The target is a scramblase from Micromonosporaceae.

Target sequence: MVDDGTMHSSTFTGVLLLPSKSVFGTTAEVTLGDGSPVAVIHRKAWSARHKFEIFDAADATLLATGMAAGFWGNRYELLGPLSEPLLNVKFSNWSGPKRATVTLADGRELTTSGNWSARNFTVADSTGGQVAALVTTSSMWSWRPDSLAFEITAPVLTLVQAIGMAQCIRAAVEAANAAAAS

Starting minibinder: MSEEEKEELKKKFKKMAKYKAKLLVKSYENGELEEDDVEVLREILKKTAEYLGKDDPLYIAMNSFLELVESQ

Folding the sequences together gives this model.
């Protein structure tokens, strides 16, 4: 069942398919595992804060804006359409494994582990229970060959928070790789 | 902080600052530079002066860029 209210207030579980890179460099469509579009991510092409916006796929309503906070790029903030905090992601260090703490608007904390680039990445709550993971893209999703499958297994994030969290992490990894190449 | 740690921090800073500077110049060239980007440029200048000094070529280049941007 698709419900626009789910993106704003209800928690989400399921599979999100995010393109591993955007078509034409700045725009990416996010779908559910069944291919139903739920959001479009638009990235600013040349942004020192790696700014991106999340729009509803059906009506193009702005749902969230994300960006790096601070100089070192080890923090990202996700804000709703009225600039209200949705979550933030703080990485524990710049050069090591991409371990981060995700702080939700209500103060709950999630912790990441693993390697986003190697697709062995997980997110856990404060008890160690799994909330989300990148899963292997198998023949099940062969129709989206350059997509990352991000599975949300516990009902702790809204759809927008789940998409935004994934994009913050991806943006940080890409920025770290780009900075290292400079 | 030890002297080795200070030197490592300067190297990491310079690499990050050069990367951000490239993004800012590209944004400017494409007519996409926004006020929050200009704040990043000001932060680069402040930190470059602190970490590397105002005689460093990065400082000189980025200060000239800020003057260009503000002359608009």
């Amino acid at each position: 069942m698709v419900d626009d209210g789910t993106m704003h207030s209800s928690t989400f579980t399921g599979v999100l398919l995010l393109p591993s890179k955007s078509v034409f460099g700045t725009t990416a469509e996010v779908t559910l595992g069944d291919g139903s579009p739920v959001a479009v991510i638009h990235r600013k092409a040349w942004s020192a804060r790696h700014k991106f916006e999340i729009f509803d796929a059906a009506d193009a309503t702005l749902l969230a804006t994300g960006m790096a906070a601070g100089f070192w790029g080890n923090r990202y903030e996700l804000l709703g359409p009225l600039s209200e905090p949705l979550l933030n992601v703080k990485f524990s260090n710049w050069s090591g494994p991409k371990r981060a703490t995700v702080t939700l608007a209500d103060g709950r904390e999630l912790t990441t582990s693993g390697n986003w680039s190697a697709r062995n990445f997980t997110v856990a709550d404060s008890t160690g229970g799994q909330v989300a993971a990148l899963v292997t893209t198998s023949s099940m999703w062969s129709w989206r060959p350059d997509s990352l499958a991000f599975e949300i297994t516990a009902p702790v994030l809204t759809l927008v928070q789940a998409i935004g969290m994934a994009q913050c992490i991806r943006a940080a990894v890409e920025a770290a790789n780009a900075a290292a190449a400079s | 902080m030890s002297e080795e740690e200070k030197e490592e921090l300067k190297k990491k800073f310079k690499k990050m600052a050069k990367y951000k500077a490239k993004l800012l110049v590209k944004s400017y060239e494409n007519g996409e530079l926004e006020e929050d980007d200009v704040e990043v440029l000001r932060e680069i200048l402040k930190k470059t002066a602190e970490y590397l000094g105002k005689d460093d070529p990065l400082y000189i280049a980025m200060n000239s860029f800020l003057e260009l941007v503000e002359s608009q």

All structures and binding effects described here come from computation rather than measurement.

## Trial 1: M16L

With M16L, the modelled interface improved, and this variant became the incumbent. In the binder's first helix, methionine had touched the target's F71, W72 and W94; leucine kept only F71 and W72. Its shorter, less flexible side chain may have fitted those aromatic rings well enough to outweigh the lost reach.

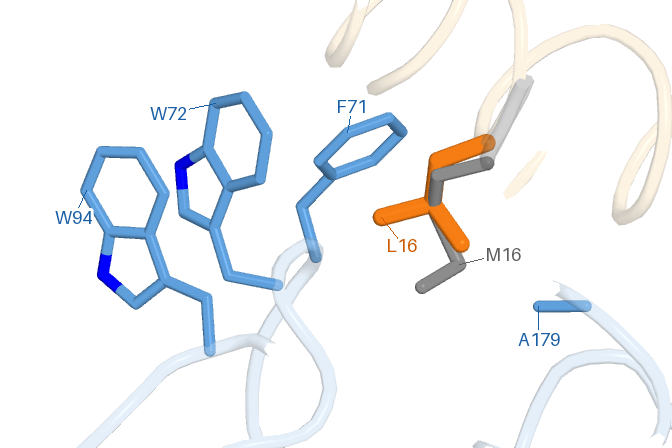
M16L beside target F71, W72, W94 and A179, with the old side chain in gray, the new one in orange and target residues in blue. Here and below, any dashes link polar atoms that lie close in one sampled model; the description keeps to bonds found in a majority of the models.

## Trial 2: L9K/A17T/S27E/K47I

L9K/A17T/S27E/K47I weakened predicted binding and was dropped. In the first helix, L9K gave up contact with target W72 and W94, and A17T with F71. Binder E27 gained a salt bridge to target K44, and I47 in the second helix reached target W72. Losing nonpolar contact with the aromatic patch plausibly cost more than these gains returned.

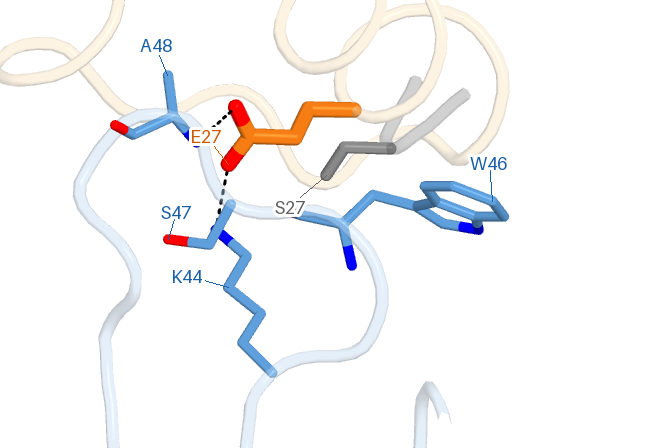
S27E with target K44, W46, S47 and A48.

## Trial 3: K26S/E43M

The modelled interface deteriorated with K26S/E43M, so the incumbent stayed. Serine in the first helix still met target W46, while methionine in the second kept target F71 and added G70. Both mutations removed a charge, but the contacts offered no clear explanation for the decline.

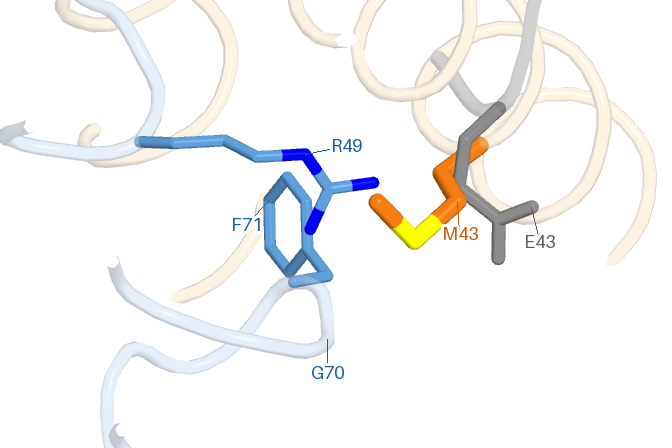
E43M near target R49, G70 and F71.

## Trial 4: F13K/L16M/K20D/S27N

F13K/L16M/K20D/S27N, all in the first helix, made predicted binding far weaker. The variant could not be placed reliably on the target. In the incumbent, F13 had rested against target F71 and W72, and K20 had hydrogen-bonded to the backbone of target A48 and F71. Putting a charge beside the rings and replacing a hydrogen-bond donor with aspartate were both plausible causes.

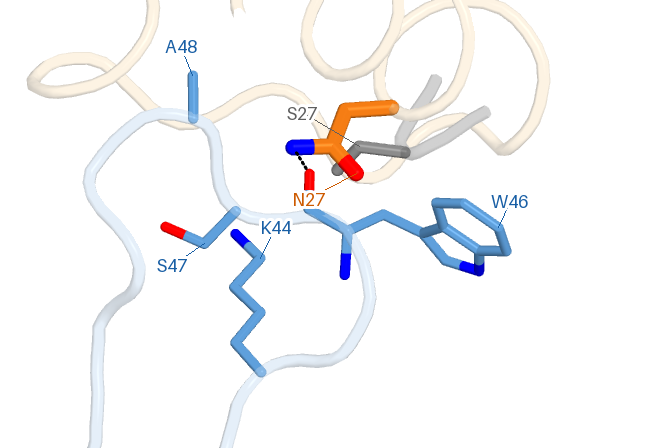
S27N alongside target K44, W46, S47 and A48.

## Trial 5: S2E/K20F/S27E/E43N

Under S2E/K20F/S27E/E43N, the modelled interface deteriorated sharply. Phenylalanine at binder position 20 could not make lysine's hydrogen bonds to the target backbone and instead lay against A48, H50 and W72. Binder F13 and L16 lost target F71, and N43 only grazed it, suggesting a disturbed fit around that ring. Binder E27 again paired with target K44, while position 2 stayed out of the interface.

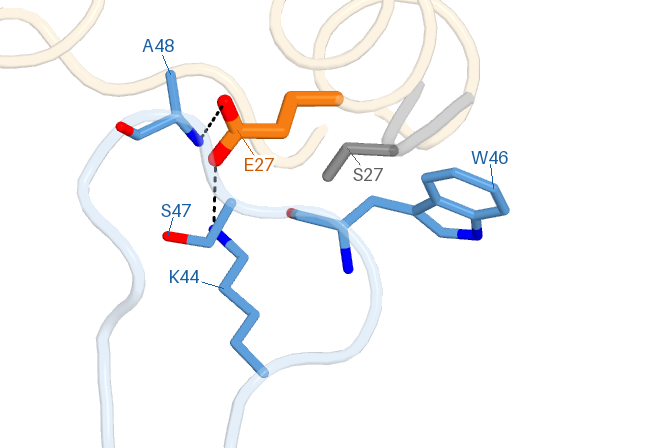
S27E and the target's K44, W46, S47 and A48.

## Trial 6: E32D/K47M

Predicted binding grew stronger with E32D/K47M, and both mutations were carried forward. In the loop after the first helix, D32 kept a backbone hydrogen bond to target K44 and also nestled against it. In the second helix, M47 touched target W72 as well as F71, although binder Y51 lost W72. An uncharged, flexible side chain probably suited the rings, but either mutation could have supplied the gain.

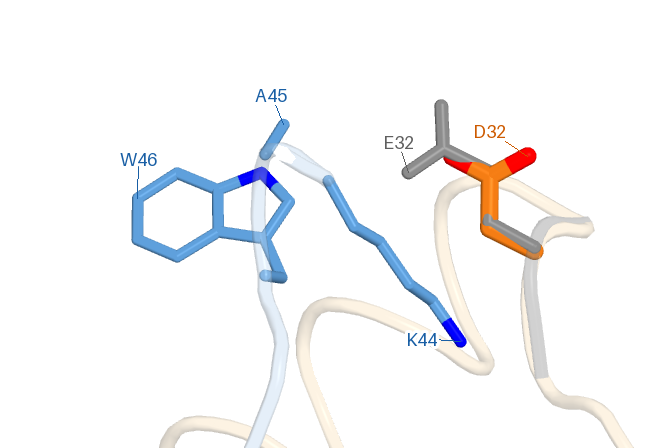
E32D next to target K44, A45 and W46.

## Trial 7: K12I/L16F/E39Y/E43T

K12I/L16F/E39Y/E43T left predicted binding much weaker than the incumbent's. Binder I12 still met target W94, and F16 still met F71 and W72. The second-helix mutations lost faint contacts with target R49 and F71, and binder D36 switched its salt bridge from target K51 to R49. Phenylalanine may have been too bulky at position 16, though these modest contact changes did not account for so large a drop.

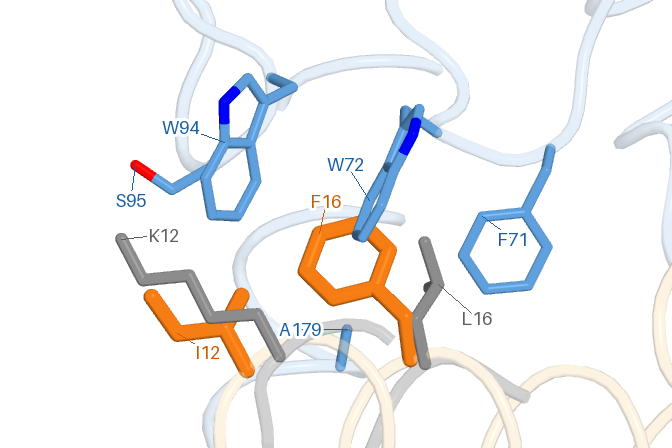
L16F and K12I with target F71, W72, W94, S95 and A179.

## Trial 8: L16F/Y19R/E34H/D37S

The modelled interface deteriorated severely after L16F/Y19R/E34H/D37S, and no dependable bound arrangement emerged. The incumbent's Y19 had lain against target H50, A178 and A179, while its E34 and D37 had formed salt bridges with target K51 and K44, respectively. Removing these acids and adding an arginine probably made a poor match for a positively charged stretch of the target.

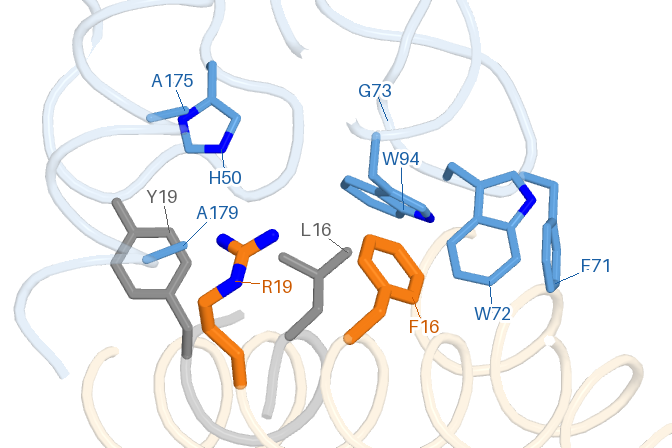
Y19R and L16F among target H50, F71, W72, G73, W94, A175 and A179.

## Trial 9: D37N

D37N alone made predicted binding far weaker. The second-helix aspartate had formed a salt bridge with target K44, whereas asparagine merely brushed S47, A48 and R49. Binder D32 also lost its hydrogen bond to K44, and binder D36 its salt bridge to target K51. Since aspartate and asparagine are nearly the same size, the charge likely held this local network together.

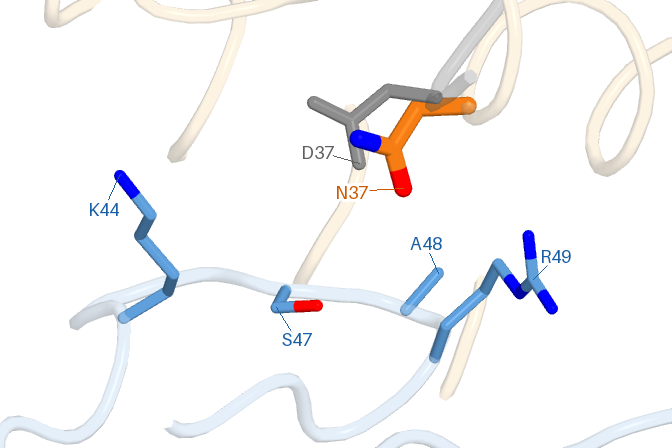
D37N beside target K44, S47, A48 and R49.

## Trial 10: S27A/F65L

S27A/F65L improved the modelled interface, giving a new incumbent. Alanine kept serine's contact with target W46, and position 65 in the third helix had no lasting target contact before or after. Binder Y19, N30 and E34 picked up contacts with target S182, W46 and K44, respectively. A small, helix-favoring side chain may have settled well beside the tryptophan, though an indirect effect of F65L remained possible.

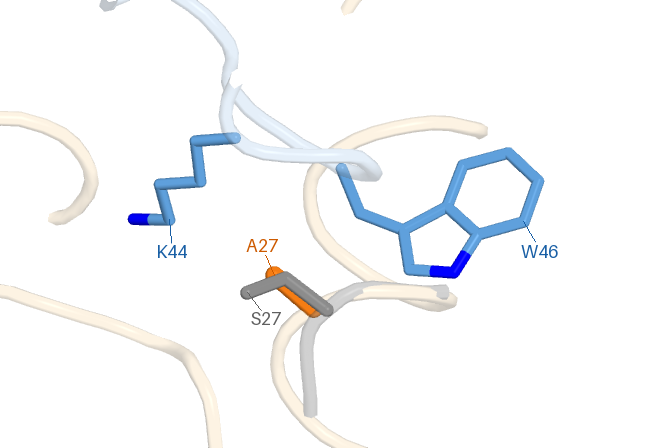
S27A with target K44 and W46.

## Trial 11: L16M/L23H

With L16M/L23H, predicted binding became much weaker, and the pair was discarded. Binder H23 retained target W46 and S47, and M16 added target A179, but first-helix residues A17, Y19 and N30 lost target F71, S182 and W46, respectively. The pair undid the favorable mutation of trial 1, and polar histidine may also have been a poorer neighbor than leucine for W46.

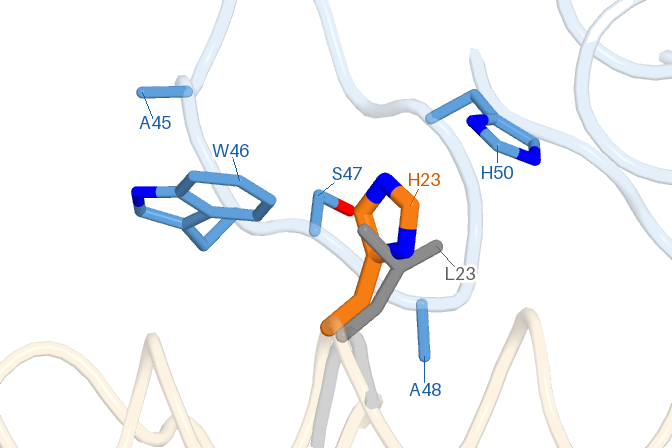
L23H near target A45, W46, S47, A48 and H50.

## Trial 12: A17G

A17G left the modelled interface essentially unchanged, and the incumbent kept its alanine. Removing this first-helix methyl group reduced the contact with target F71 to a glancing one, suggesting that it had contributed little.

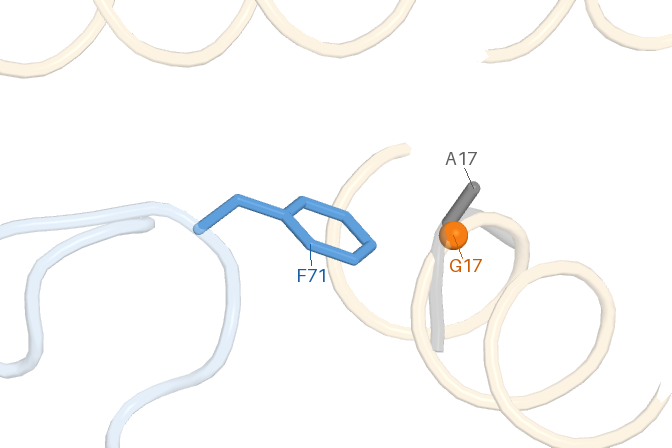
A17G next to target F71.

## Trial 13: L9I/A17G/E39F/T48S

L9I/A17G/E39F/T48S strengthened predicted binding, and the whole set entered the incumbent. Binder I9 reached target W94 in addition to W72. E39F traded a salt bridge with target R49 for light contact with R49, A69 and G70, while binder G17 skimmed target F71 and position 48 stayed off the interface.

Elsewhere, binder K20 gained contact with target A48, V40 met target F71, and E43 hydrogen-bonded to the F71 backbone. A closer fit around the aromatic patch was a plausible explanation. A17G had been neutral alone, and none of the others was tested separately.

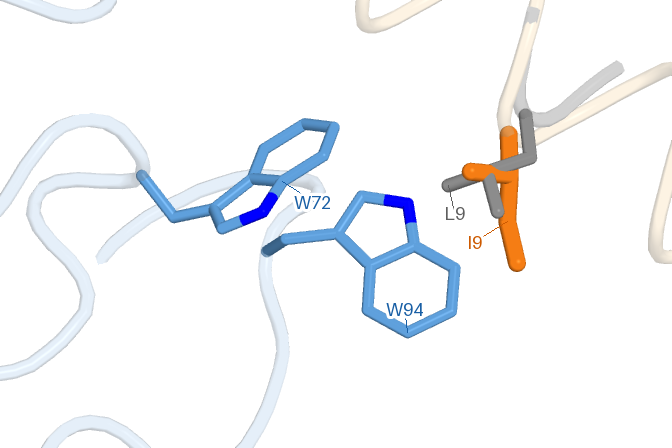
L9I alongside target W72 and W94.

## Trial 14: A27I

The single mutation A27I caused the modelled interface to deteriorate greatly. Isoleucine extended beyond target W46 to S47 and A48, but binder K15, K20 and L23 lost close contact with target A180, A48 and S47, respectively. The bulkier, branched side chain may have gained its own contacts by nudging the rest of the first helix out of place.

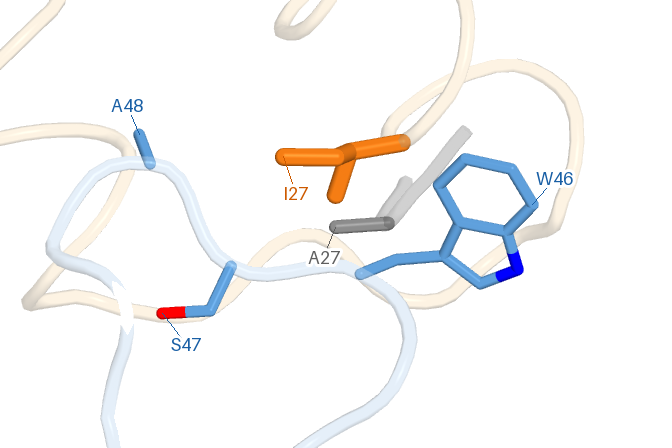
A27I with target W46, S47 and A48.

## Trial 15: Y19Q/K20Y/L24A/A27I

Predicted binding was far weaker for Y19Q/K20Y/L24A/A27I, whose position on the target was uncertain. The set removed the binder's Y19 ring from beside target H50, A178, A179 and S182, replaced the lysine that had hydrogen-bonded to target A48 and H50, and trimmed a leucine touching A48. It also included A27I, already damaging alone, so the cost of the others was unclear.

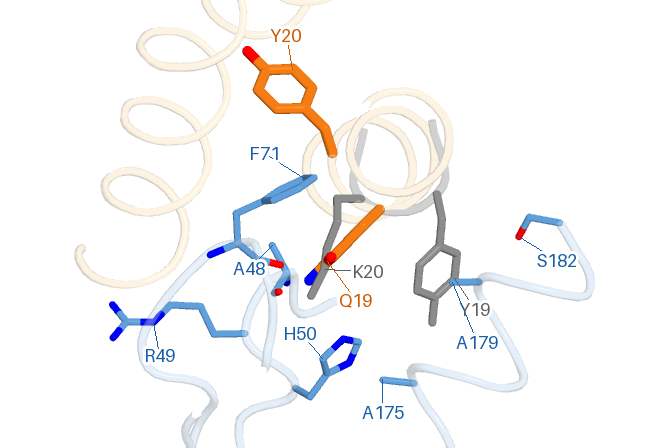
Y19Q and K20Y, superimposed on the earlier design's pose, with target A48, R49, H50, F71, A175, A179 and S182.

## What the predictions favor

The best design came from trial 13, with far stronger predicted binding than the start and a confidently modelled interface. It carried L9I/M16L/A17G/S27A/E32D/E39F/K47M/T48S/F65L.

Final sequence: MSEEEKEEIKKKFKKLGKYKAKLLVKAYENGDLEEDDVFVLREILKMSAEYLGKDDPLYIAMNSLLELVESQ

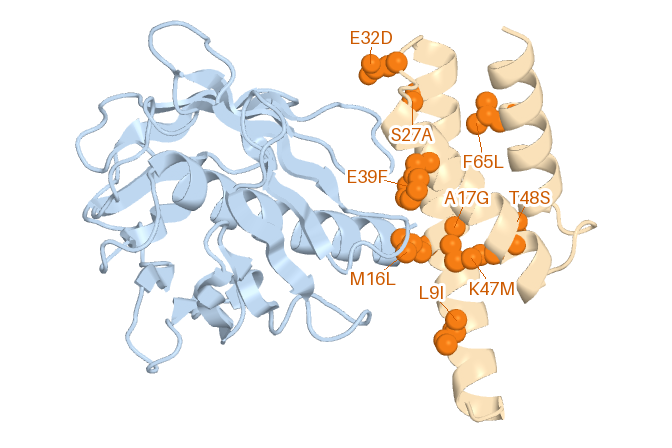
The whole final complex, with the target in pale blue, the binder in pale orange and side chains that differ from the start as orange spheres.

Against the target's F71, W72 and W94, the predictions favor a largely nonpolar surface, supplied here by binder I9, F13, L16, V40, I44 and M47. Leucine outperformed methionine at position 16. Phenylalanine there, and lysine at 9 or 13, appeared only in losing combinations.

Along target W46 to H50, they favor an aromatic residue at binder position 19, a hydrogen-bonding lysine at 20, leucines at 23 and 24, and a small side chain at 27. Most of that evidence came from grouped mutations, but the warning against isoleucine at 27 was direct.

Facing target K44 and K51, they favor acidic side chains at binder positions 34, 36 and 37. The salt bridge from position 39 could be given up in an improved design, whereas neutralizing D37 alone sharply weakened predicted binding, making that the charge with the clearest case for keeping.